Designing an antibody Fv against an Alishewanella diguanylate cyclase

The target is a PAS/PAC sensor-containing diguanylate cyclase from Alishewanella.

Target sequence, possibly a single domain: MVLFELDQLPCGILTLSARQKILAINLPLRSWLGYSEQFLLQQDIYQLLPPASRVLFLAHVLPAIQHYGKLSGCYLTLRKQNGHQIEMLASGKAIAPEHGAAEPTYQLALLPVPKS

Starting Fv, numbered sequentially along each chain: VH: EVQLLESGGGLVQPGGSLRLSCAASGFTISSYAMSWVRQAPGKGLEWVSSISRSLGSTYYADSVKGRFTISRDNSKNTLYLQMNSLRAEDTAVYYCARETLDSPGGFLVIDVWGQGTTVTVSS VL: QAVLTQPASLSASPGASASLTCTLRSGLIVILISIYWYQQKPGSPPQYLLRYYSDSNKQQGSGVPSRFSGSKDASANAGILLISGLQSEDEADYYCMIYLGSARVFGGGTKLTVL

Co-folded model of the target and the binder:
């Protein structure tokens, strides 16, 4: 059992369905965004994306992760619950469905980009 | 040397079926995303279908969804396109294509194309 | 409205430069999208030329001469393929392409004639 380990990680973890619904979001990421887990589960990832980030997500993130199964380091700005923005560095991979009938899921690891 | 060689094109009547093959050499087909892209006579390029790296998730253009099936046989290092319920507008040269992530940006890219195989759908 | 619009043809002299445009439809924003360029000579398959997102985020295809380069015109919402020092072998069809979700979307192509 590893539920505490996800919340103890030094990075944010976000798991998406094949239709871009939020299936899981760990404590570090929820804390950075200012959301409760209950509010975000099953919500569309686009709720977290400013308009420019939606374009980048459709034209880069999805093609890479859906078709190659891997996203290698991509800057992606998210919107917090309070309306402010936070720039994240994202990496990700596609996760095989466990039992035949289900579609793959997509897991992203995210770190906030520090100001220089 | 990386190569893609399509085969299986031909003349078929509307409503007919045809299976295209794309033999890959110089790389392992399951290590890349693979696509079919077609070009009608005198026209531009049109994406048809893709199969994802490793997991084998499949994607289709709306114009072919439900009629075409992309698949691969990793033991033969070969990509397939099963085309059913063919229509005149499916007449085209069909290209097999490989996709990878580019090294500096991590952007998906179609980097290798086959020579194409011609499908003619005519009464 | 087509997703990507390219002029059907363009002519230029050997040694000159050609600027090929790829205009995105309303609702897409060119500065946020990587633009891919492909060359297709008569009787041959397409070949990858380059991808351009920004001057710091771009890729030249393997073996593609540096006289091929990408840029963008934000005011026209267009990607640009620049070919300098035109040679007769550059006479070809040129396609732009973008990824959009699961789709690969091509422009209609520009036939470049080198006179």
């Amino acid at each position: 059992m590893v539920l505490f380990e996800l919340d103890q990680l030094p990075c944010g973890i976000l798991t998406l369905s094949a239709r871009q619904k939020i299936l899981a979001i760990n404590l570090p990421l929820r804390s950075w965004l200012g959301y409760s887990e209950q509010f975000l589960l099953q919500q569309d990832i686009y709720q977290l994306l400013p308009p420019a980030s939606r374009v980048l997500f459709l034209a880069h993130v999805l093609p890479a992760i859906q078709h190659y199964g891997k996203l290698s380091g991509c800057y992606l700005t998210l919107r917090k619950q309070n309306g402010h923005q936070i720039e994240m560095l994202a990496s990700g991979k596609a996760i095989a469905p466990e039992h035949g009938a289900a579609e793959p899921t997509y897991q992203l690891a995210l770190l906030p980009v520090p100001k220089s | 040397e990386v190569q893609l060689l399509e085969s299986g094109g031909g003349l078929v009547q509307p409503g007919g079926s045809l299976r295209l093959s794309c033999a890959a050499s110089g790389f392992t087909i399951s290590s890349y995303a693979m696509s079919w892209v077609r070009q009608a006579p005198g026209k531009g390029l049109e994406w048809v279908s893709s199969i994802s790296r490793s997991l084998g998730s499949t994607y289709y253009a709306d114009s072919v969804k439900g009629r075409f099936t992309i698949s691969r046989d990793n033991s033969k290092n070969t990509l397939y396109l099963q085309m059913n319920s063919l229509r005149a507008e499916d007449t085209a040269v069909y290209y097999c294509a490989r996709e990878t992530l580019d090294s500096p940006g991590g952007f998906l890219v179609i980097d290798v194309w086959g020579q194409g195989t011609t499908v003619t759908v005519s009464s | 409205q087509a997703v990507l619009t390219q002029p059907a043809s363009l002519s230029a002299s050997p040694g000159a430069s050609a600027s090929l445009t790829c205009t995105l439809r309303s609702g897409l924003i060119v500065i946020l999208i990587s633009i891919y360029w492909y060359q297709q000579k008569p009787g041959s398959p397409p070949q990858y030329l380059l991808r351009y997102y920004s001057d710091s985020n771009k890729q030249q295809g393997s073996g593609v001469p540096s006289r091929f380069s990408g840029s963008k015109d934000a005011s026209a919402n267009a990607g640009i393929l620049l070919i300098s020092g035109l040679q007769s072998e550059d006479e070809a069809d040129y396609y732009c392409m973008i990824y959009l979700g699961s789709a690969r979307v091509f422009g209609g192509g520009t036939k470049l004639t080198v006179l």

Every structure and binding outcome here is a prediction from a modeled interface, and none has been measured.

1. Heavy S54V scores about level with the starting design, which remains the current lead. Neither serine nor valine makes a steady target contact at this CDR-H2 position, which probably explains why trading a hydroxyl for a branched hydrocarbon matters so little.

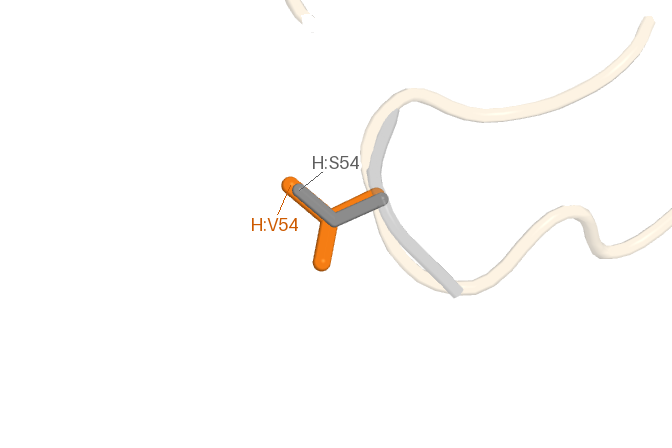
Heavy S54V, with the old side chain in gray and the new one in orange; target residues, blue in close-ups, are too distant to appear. In every panel, a dashed line is a polar contact in that particular model; some don't hold up in repeat predictions, and the text doesn't count them.

2. Light Y99W is predicted to weaken binding and is not kept. In CDR-L3, both tyrosine and tryptophan rest against Pro63 on a target helix. The larger indole gains no new contact, suggesting that extra bulk fits poorly here.

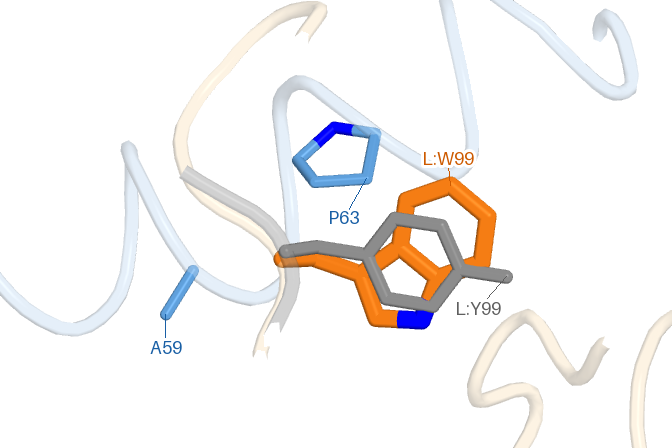
Light Y99W beside target Ala59 and Pro63.

3. Heavy L55I with light Y53V/Y99T scores above the starting design and becomes the current lead. Heavy Ile55 retains leucine's contacts with target Ala94 and Ala96 and also reaches Pro104. Light Val53 gives up tyrosine's marginal contact with target Leu56. Light Thr99 still meets target Pro63 and adds a hydrogen bond to the backbone of Ala59, a role suited to a short side chain with a hydroxyl. Nearby, light Leu100 now packs against target Leu58 and the light Ser102 backbone bonds to target Gln66, while heavy Thr100 gains a hydrogen bond to target Tyr68. A better-seated CDR-L3 is a plausible explanation, but no single substitution can take the credit.

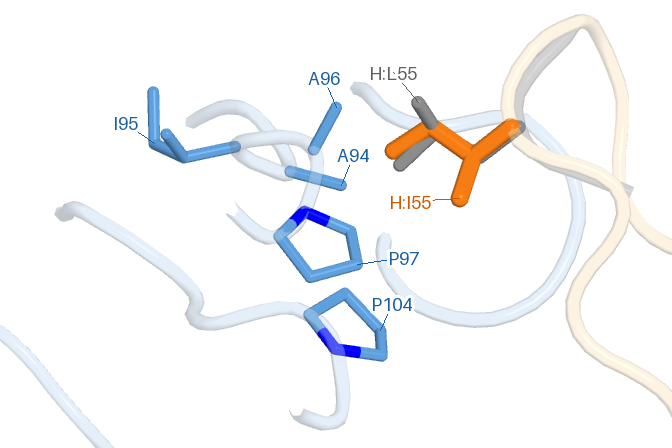
Heavy L55I among target Ala94, Ile95, Ala96, Pro97 and Pro104.

4. Heavy R53L/I55L with light L32A falls far below the current lead. Heavy Leu53 preserves the main-chain hydrogen bond to target His67, but its nonpolar side chain cannot replace arginine's bond to the Tyr68 backbone. Target Tyr68 also loses its bond to heavy Thr100 and pairs with the backbones of heavy Ala33 and Glu99. Heavy Leu55 loses target Ala94, and light Ala32 offers target Ala52 and Val55 a smaller hydrophobic surface. Several losses may be adding up.

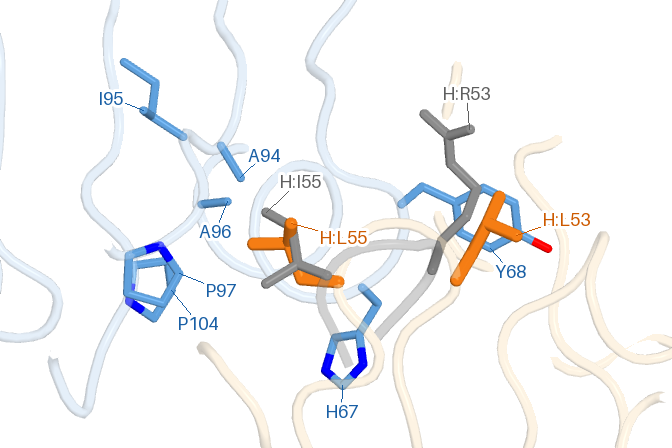
Heavy R53L/I55L with target His67, Tyr68, Ala94, Ala96 and Pro104.

5. Heavy Y32D/R53P/L101F is predicted to weaken binding greatly. The variant cannot be placed reliably on the target, so its contacts are unknown. In the current lead, heavy Tyr32 grazes target Tyr68, heavy Arg53 bonds to His67 and Tyr68, and heavy Leu101 lies against Ala64, Tyr68 and Lys70. Introducing a charge, a rigid proline and a bulky ring around the same target tyrosine may disrupt that whole region.

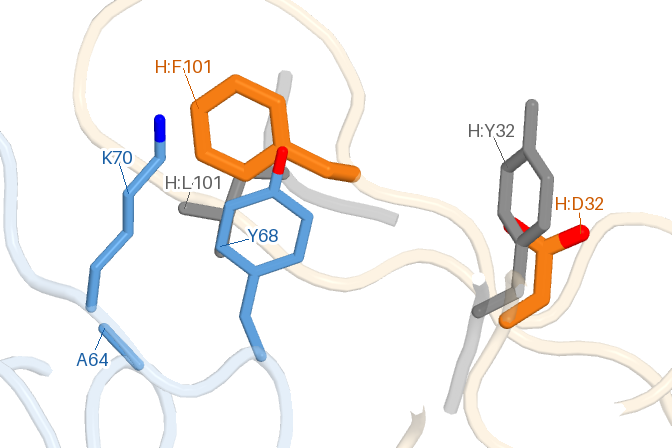
Heavy Y32D/L101F with target Ala64, Tyr68 and Lys70.

6. Light L100D scores far below the current lead. Leucine in this CDR-L3 position packs against target Leu58, whereas aspartate hardly reaches it. The likely cost is the loss of hydrophobic packing, together with placing a carboxylate beside a nonpolar surface. Elsewhere, heavy Arg53 comes close to the similarly charged target Lys70, and a new hydrogen bond from heavy Tyr59 to the target Gln66 backbone does not compensate.

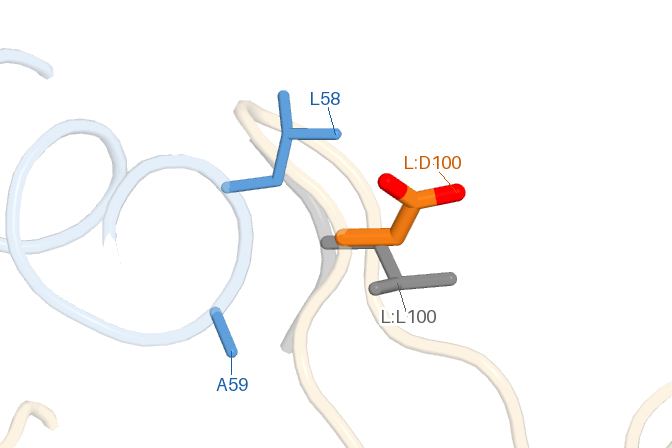
Light L100D next to target Leu58 and Ala59.

7. Heavy L101A is predicted to strengthen binding and is carried into the current lead. Leucine in this CDR-H3 position touches target Ala64, Tyr68 and Lys70, while alanine touches only Tyr68. Heavy Thr100 also loses its bond to target Tyr68, heavy Leu108 leaves target Pro63, and heavy Arg53 approaches target Lys70. These contacts do not explain the gain, though relief of crowding is one possibility.

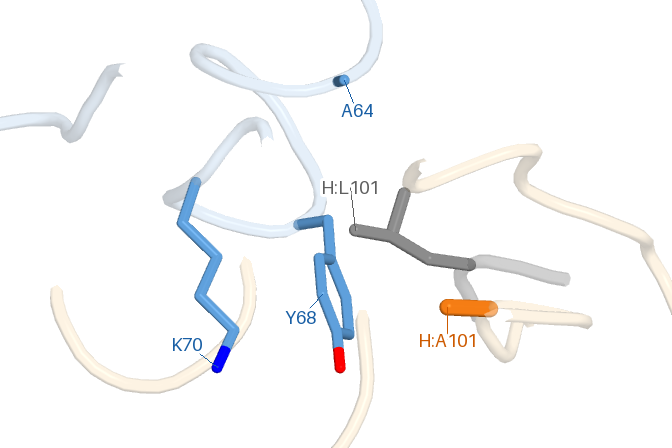
Heavy L101A facing target Ala64, Tyr68 and Lys70.

8. With heavy R53L alone, the design scores below the current lead. Leucine keeps the main-chain bond to target His67 and the packing against Tyr68, and it removes the positive charge near Lys70. However, the hydrogen bond to the Tyr68 backbone disappears, and heavy Ile55 shifts from target Ala94 to Pro104. Arginine's hydrogen bond appears to be worth more than any repulsion it brings.

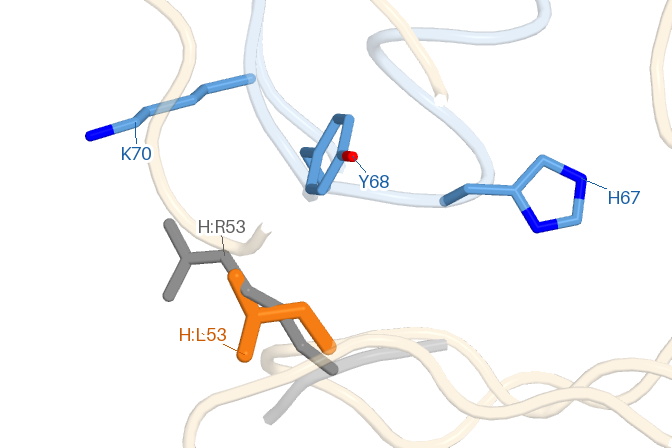
Heavy R53L beside target His67, Tyr68 and Lys70.

9. Heavy E99I/A101Y with light L32F is predicted to weaken binding. Heavy Ile99 makes a backbone hydrogen bond to target Tyr68, where glutamate had no steady contact. Heavy Tyr101 extends past target Tyr68 to touch Lys70 and bond with Ser72. Against these gains, light Phe32 keeps target Ala52 but loses Val55, and light Ser102 loses its backbone bond to target His67. New hydrogen bonds need not improve a design, perhaps because polar groups must shed water to form them.

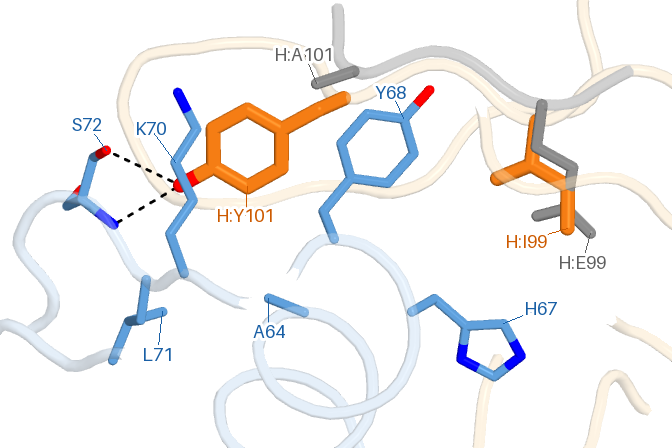
Heavy E99I/A101Y near target His67, Tyr68, Lys70 and Ser72.

10. Heavy R53L/A101Y/G105S scores below the current lead. Heavy Leu53 again lacks the bond to the target Tyr68 backbone, and heavy Tyr101 touches only Tyr68, as alanine does. Heavy Gly105 bonds through its backbone to target His60, but serine merely brushes that residue. Glycine's flexibility may permit the bond, although this variant does not isolate its contribution.

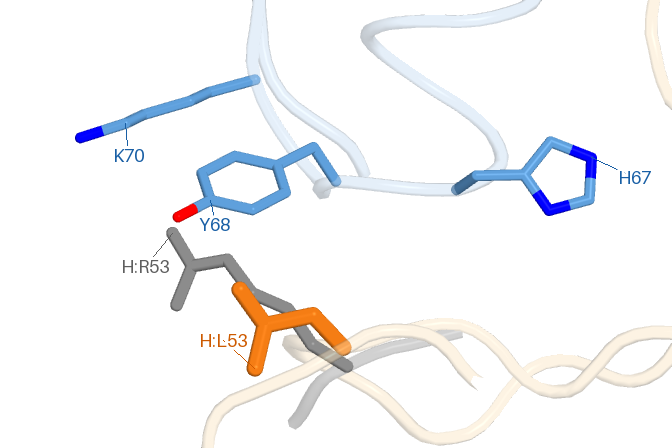
Heavy R53L in this variant, with target His67, Tyr68 and Lys70.

11. For heavy R53L/A101Y with light L32F, predicted binding is much weaker. Heavy Leu53 forfeits the bond to the target Tyr68 backbone, heavy Tyr101 finds no new partner, and light Phe32 loses target Val55. Heavy Ala33 also comes away from target His67. Disturbing the grip of both chains at once may account for the size of the drop.

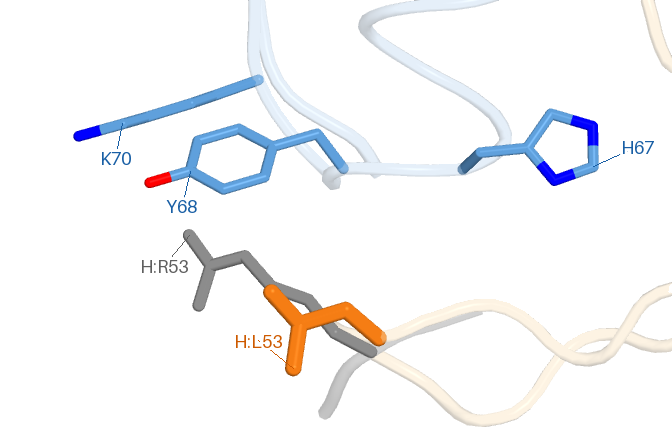
Target His67, Tyr68 and Lys70 around heavy R53L.

12. Heavy A101F scores below the current lead. Phenylalanine keeps the contact with target Tyr68 and restores the one with Ala64, so lost contacts cannot explain the result. Alanine has now outscored both leucine and phenylalanine in direct comparisons, which suggests that bulk carries a cost at this position.

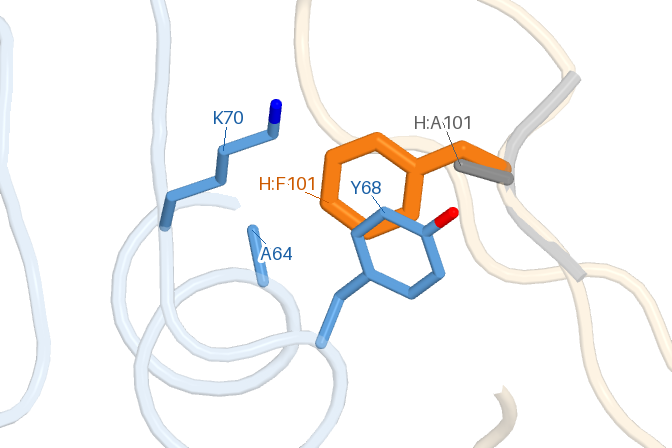
Heavy A101F facing target Ala64, Tyr68 and Lys70.

13. Heavy S54V/S57T/E99I leaves predicted binding essentially unchanged, and the current lead stands. Heavy Val54 still has no steady partner, heavy Thr57 turns serine's glancing contact with target Pro104 into packing, and heavy Ile99 only skims target His67. That histidine gains contacts with heavy Ser50 but loses its bond to light Ser102 and its packing with light Arg104. The gains and losses may cancel.

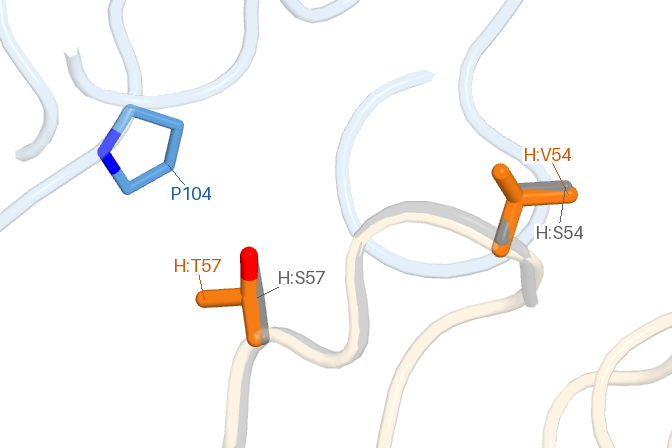
Heavy S54V/S57T with target Pro104.

14. Heavy R53I is predicted to weaken binding. Like leucine, isoleucine retains the main-chain bond to target His67 and lies against Tyr68, but cannot supply arginine's bond to the Tyr68 backbone. The same result from two differently branched side chains points to the missing polar group as the likely cause.

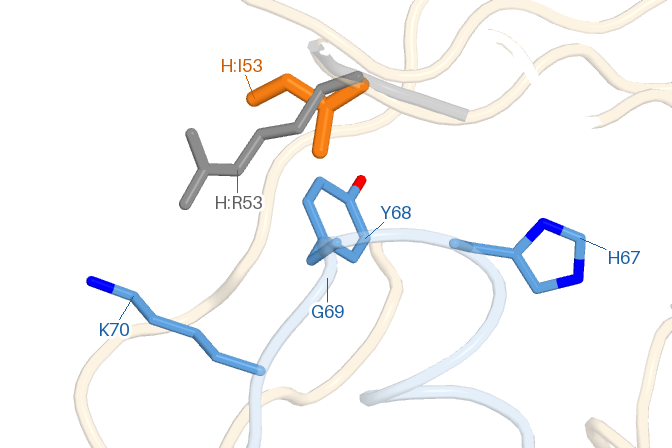
Heavy R53I beside target His67, Tyr68, Gly69 and Lys70.

15. Heavy A33Y with light T99M/G101F scores far below the current lead, and no dependable bound arrangement emerges. In the lead, heavy Ala33 sits against target His67, light Thr99 bonds to the target Ala59 backbone, and light Gly101 pairs main chain to main chain with target Leu58. Enlarging all three small residues probably prevents this close approach to the helix, though their separate effects are unknown.

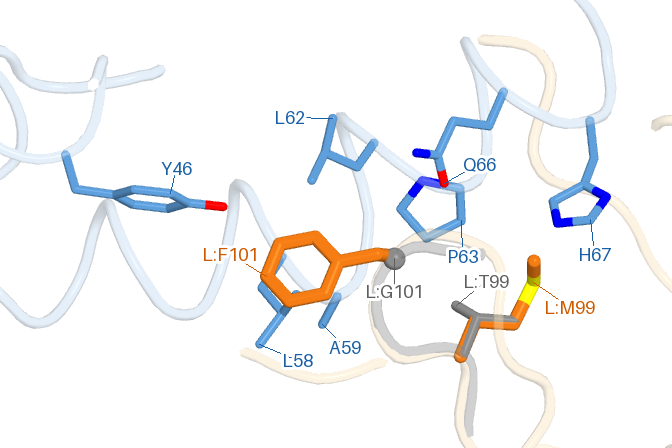
Light T99M/G101F laid onto the earlier design's pose, near target Leu58, Ala59, Leu62, Pro63 and Gln66.

The best design overall is variant 7, which carries heavy L55I/L101A and light Y53V/Y99T. It scores far above the starting design, and its interface is predicted with confidence.

Final sequence: VH: EVQLLESGGGLVQPGGSLRLSCAASGFTISSYAMSWVRQAPGKGLEWVSSISRSIGSTYYADSVKGRFTISRDNSKNTLYLQMNSLRAEDTAVYYCARETADSPGGFLVIDVWGQGTTVTVSS VL: QAVLTQPASLSASPGASASLTCTLRSGLIVILISIYWYQQKPGSPPQYLLRYVSDSNKQQGSGVPSRFSGSKDASANAGILLISGLQSEDEADYYCMITLGSARVFGGGTKLTVL

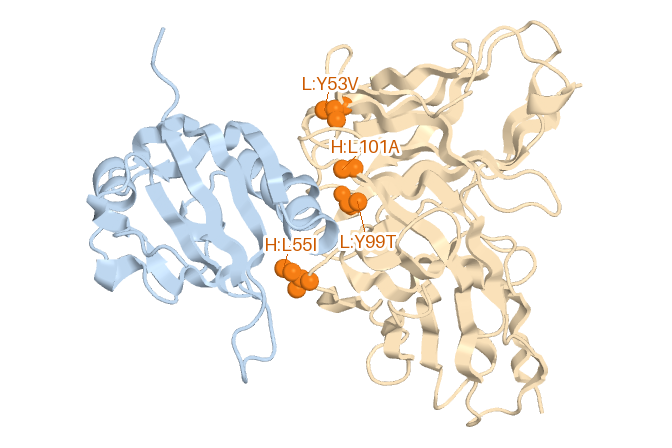
The final complex, with the target in pale blue, the binder in pale orange and the side chains that differ from the start as orange spheres.

The predictions favor a binder that fits closely along the target's helical surface from Ala52 to Tyr68. At the nonpolar end, they favor aliphatic side chains: light Ile29, Leu32 and Ile33 around target Val55, and especially light Leu100 against target Leu58. Small residues, light Thr99 and Gly101, hydrogen-bond to the helix backbone, while the backbone of heavy Gly105 meets target His60.

At the other end, target His67 and Tyr68 are surrounded by heavy Ala33, Ser52, Tyr59 and Leu108 and light Arg104. Here the best-supported preferences are arginine at heavy 53, able to bond to the Tyr68 backbone, and a small side chain at heavy 101. Heavy Ile55 adds packing against target Ala94 and Ala96, though its benefit, like that of light Thr99, is seen only in combination.

The predictions argue against a negative charge at light 100, tryptophan at light 99, purely aliphatic side chains at heavy 53, bulk at heavy 101, and enlarging several of the small helix-facing residues together.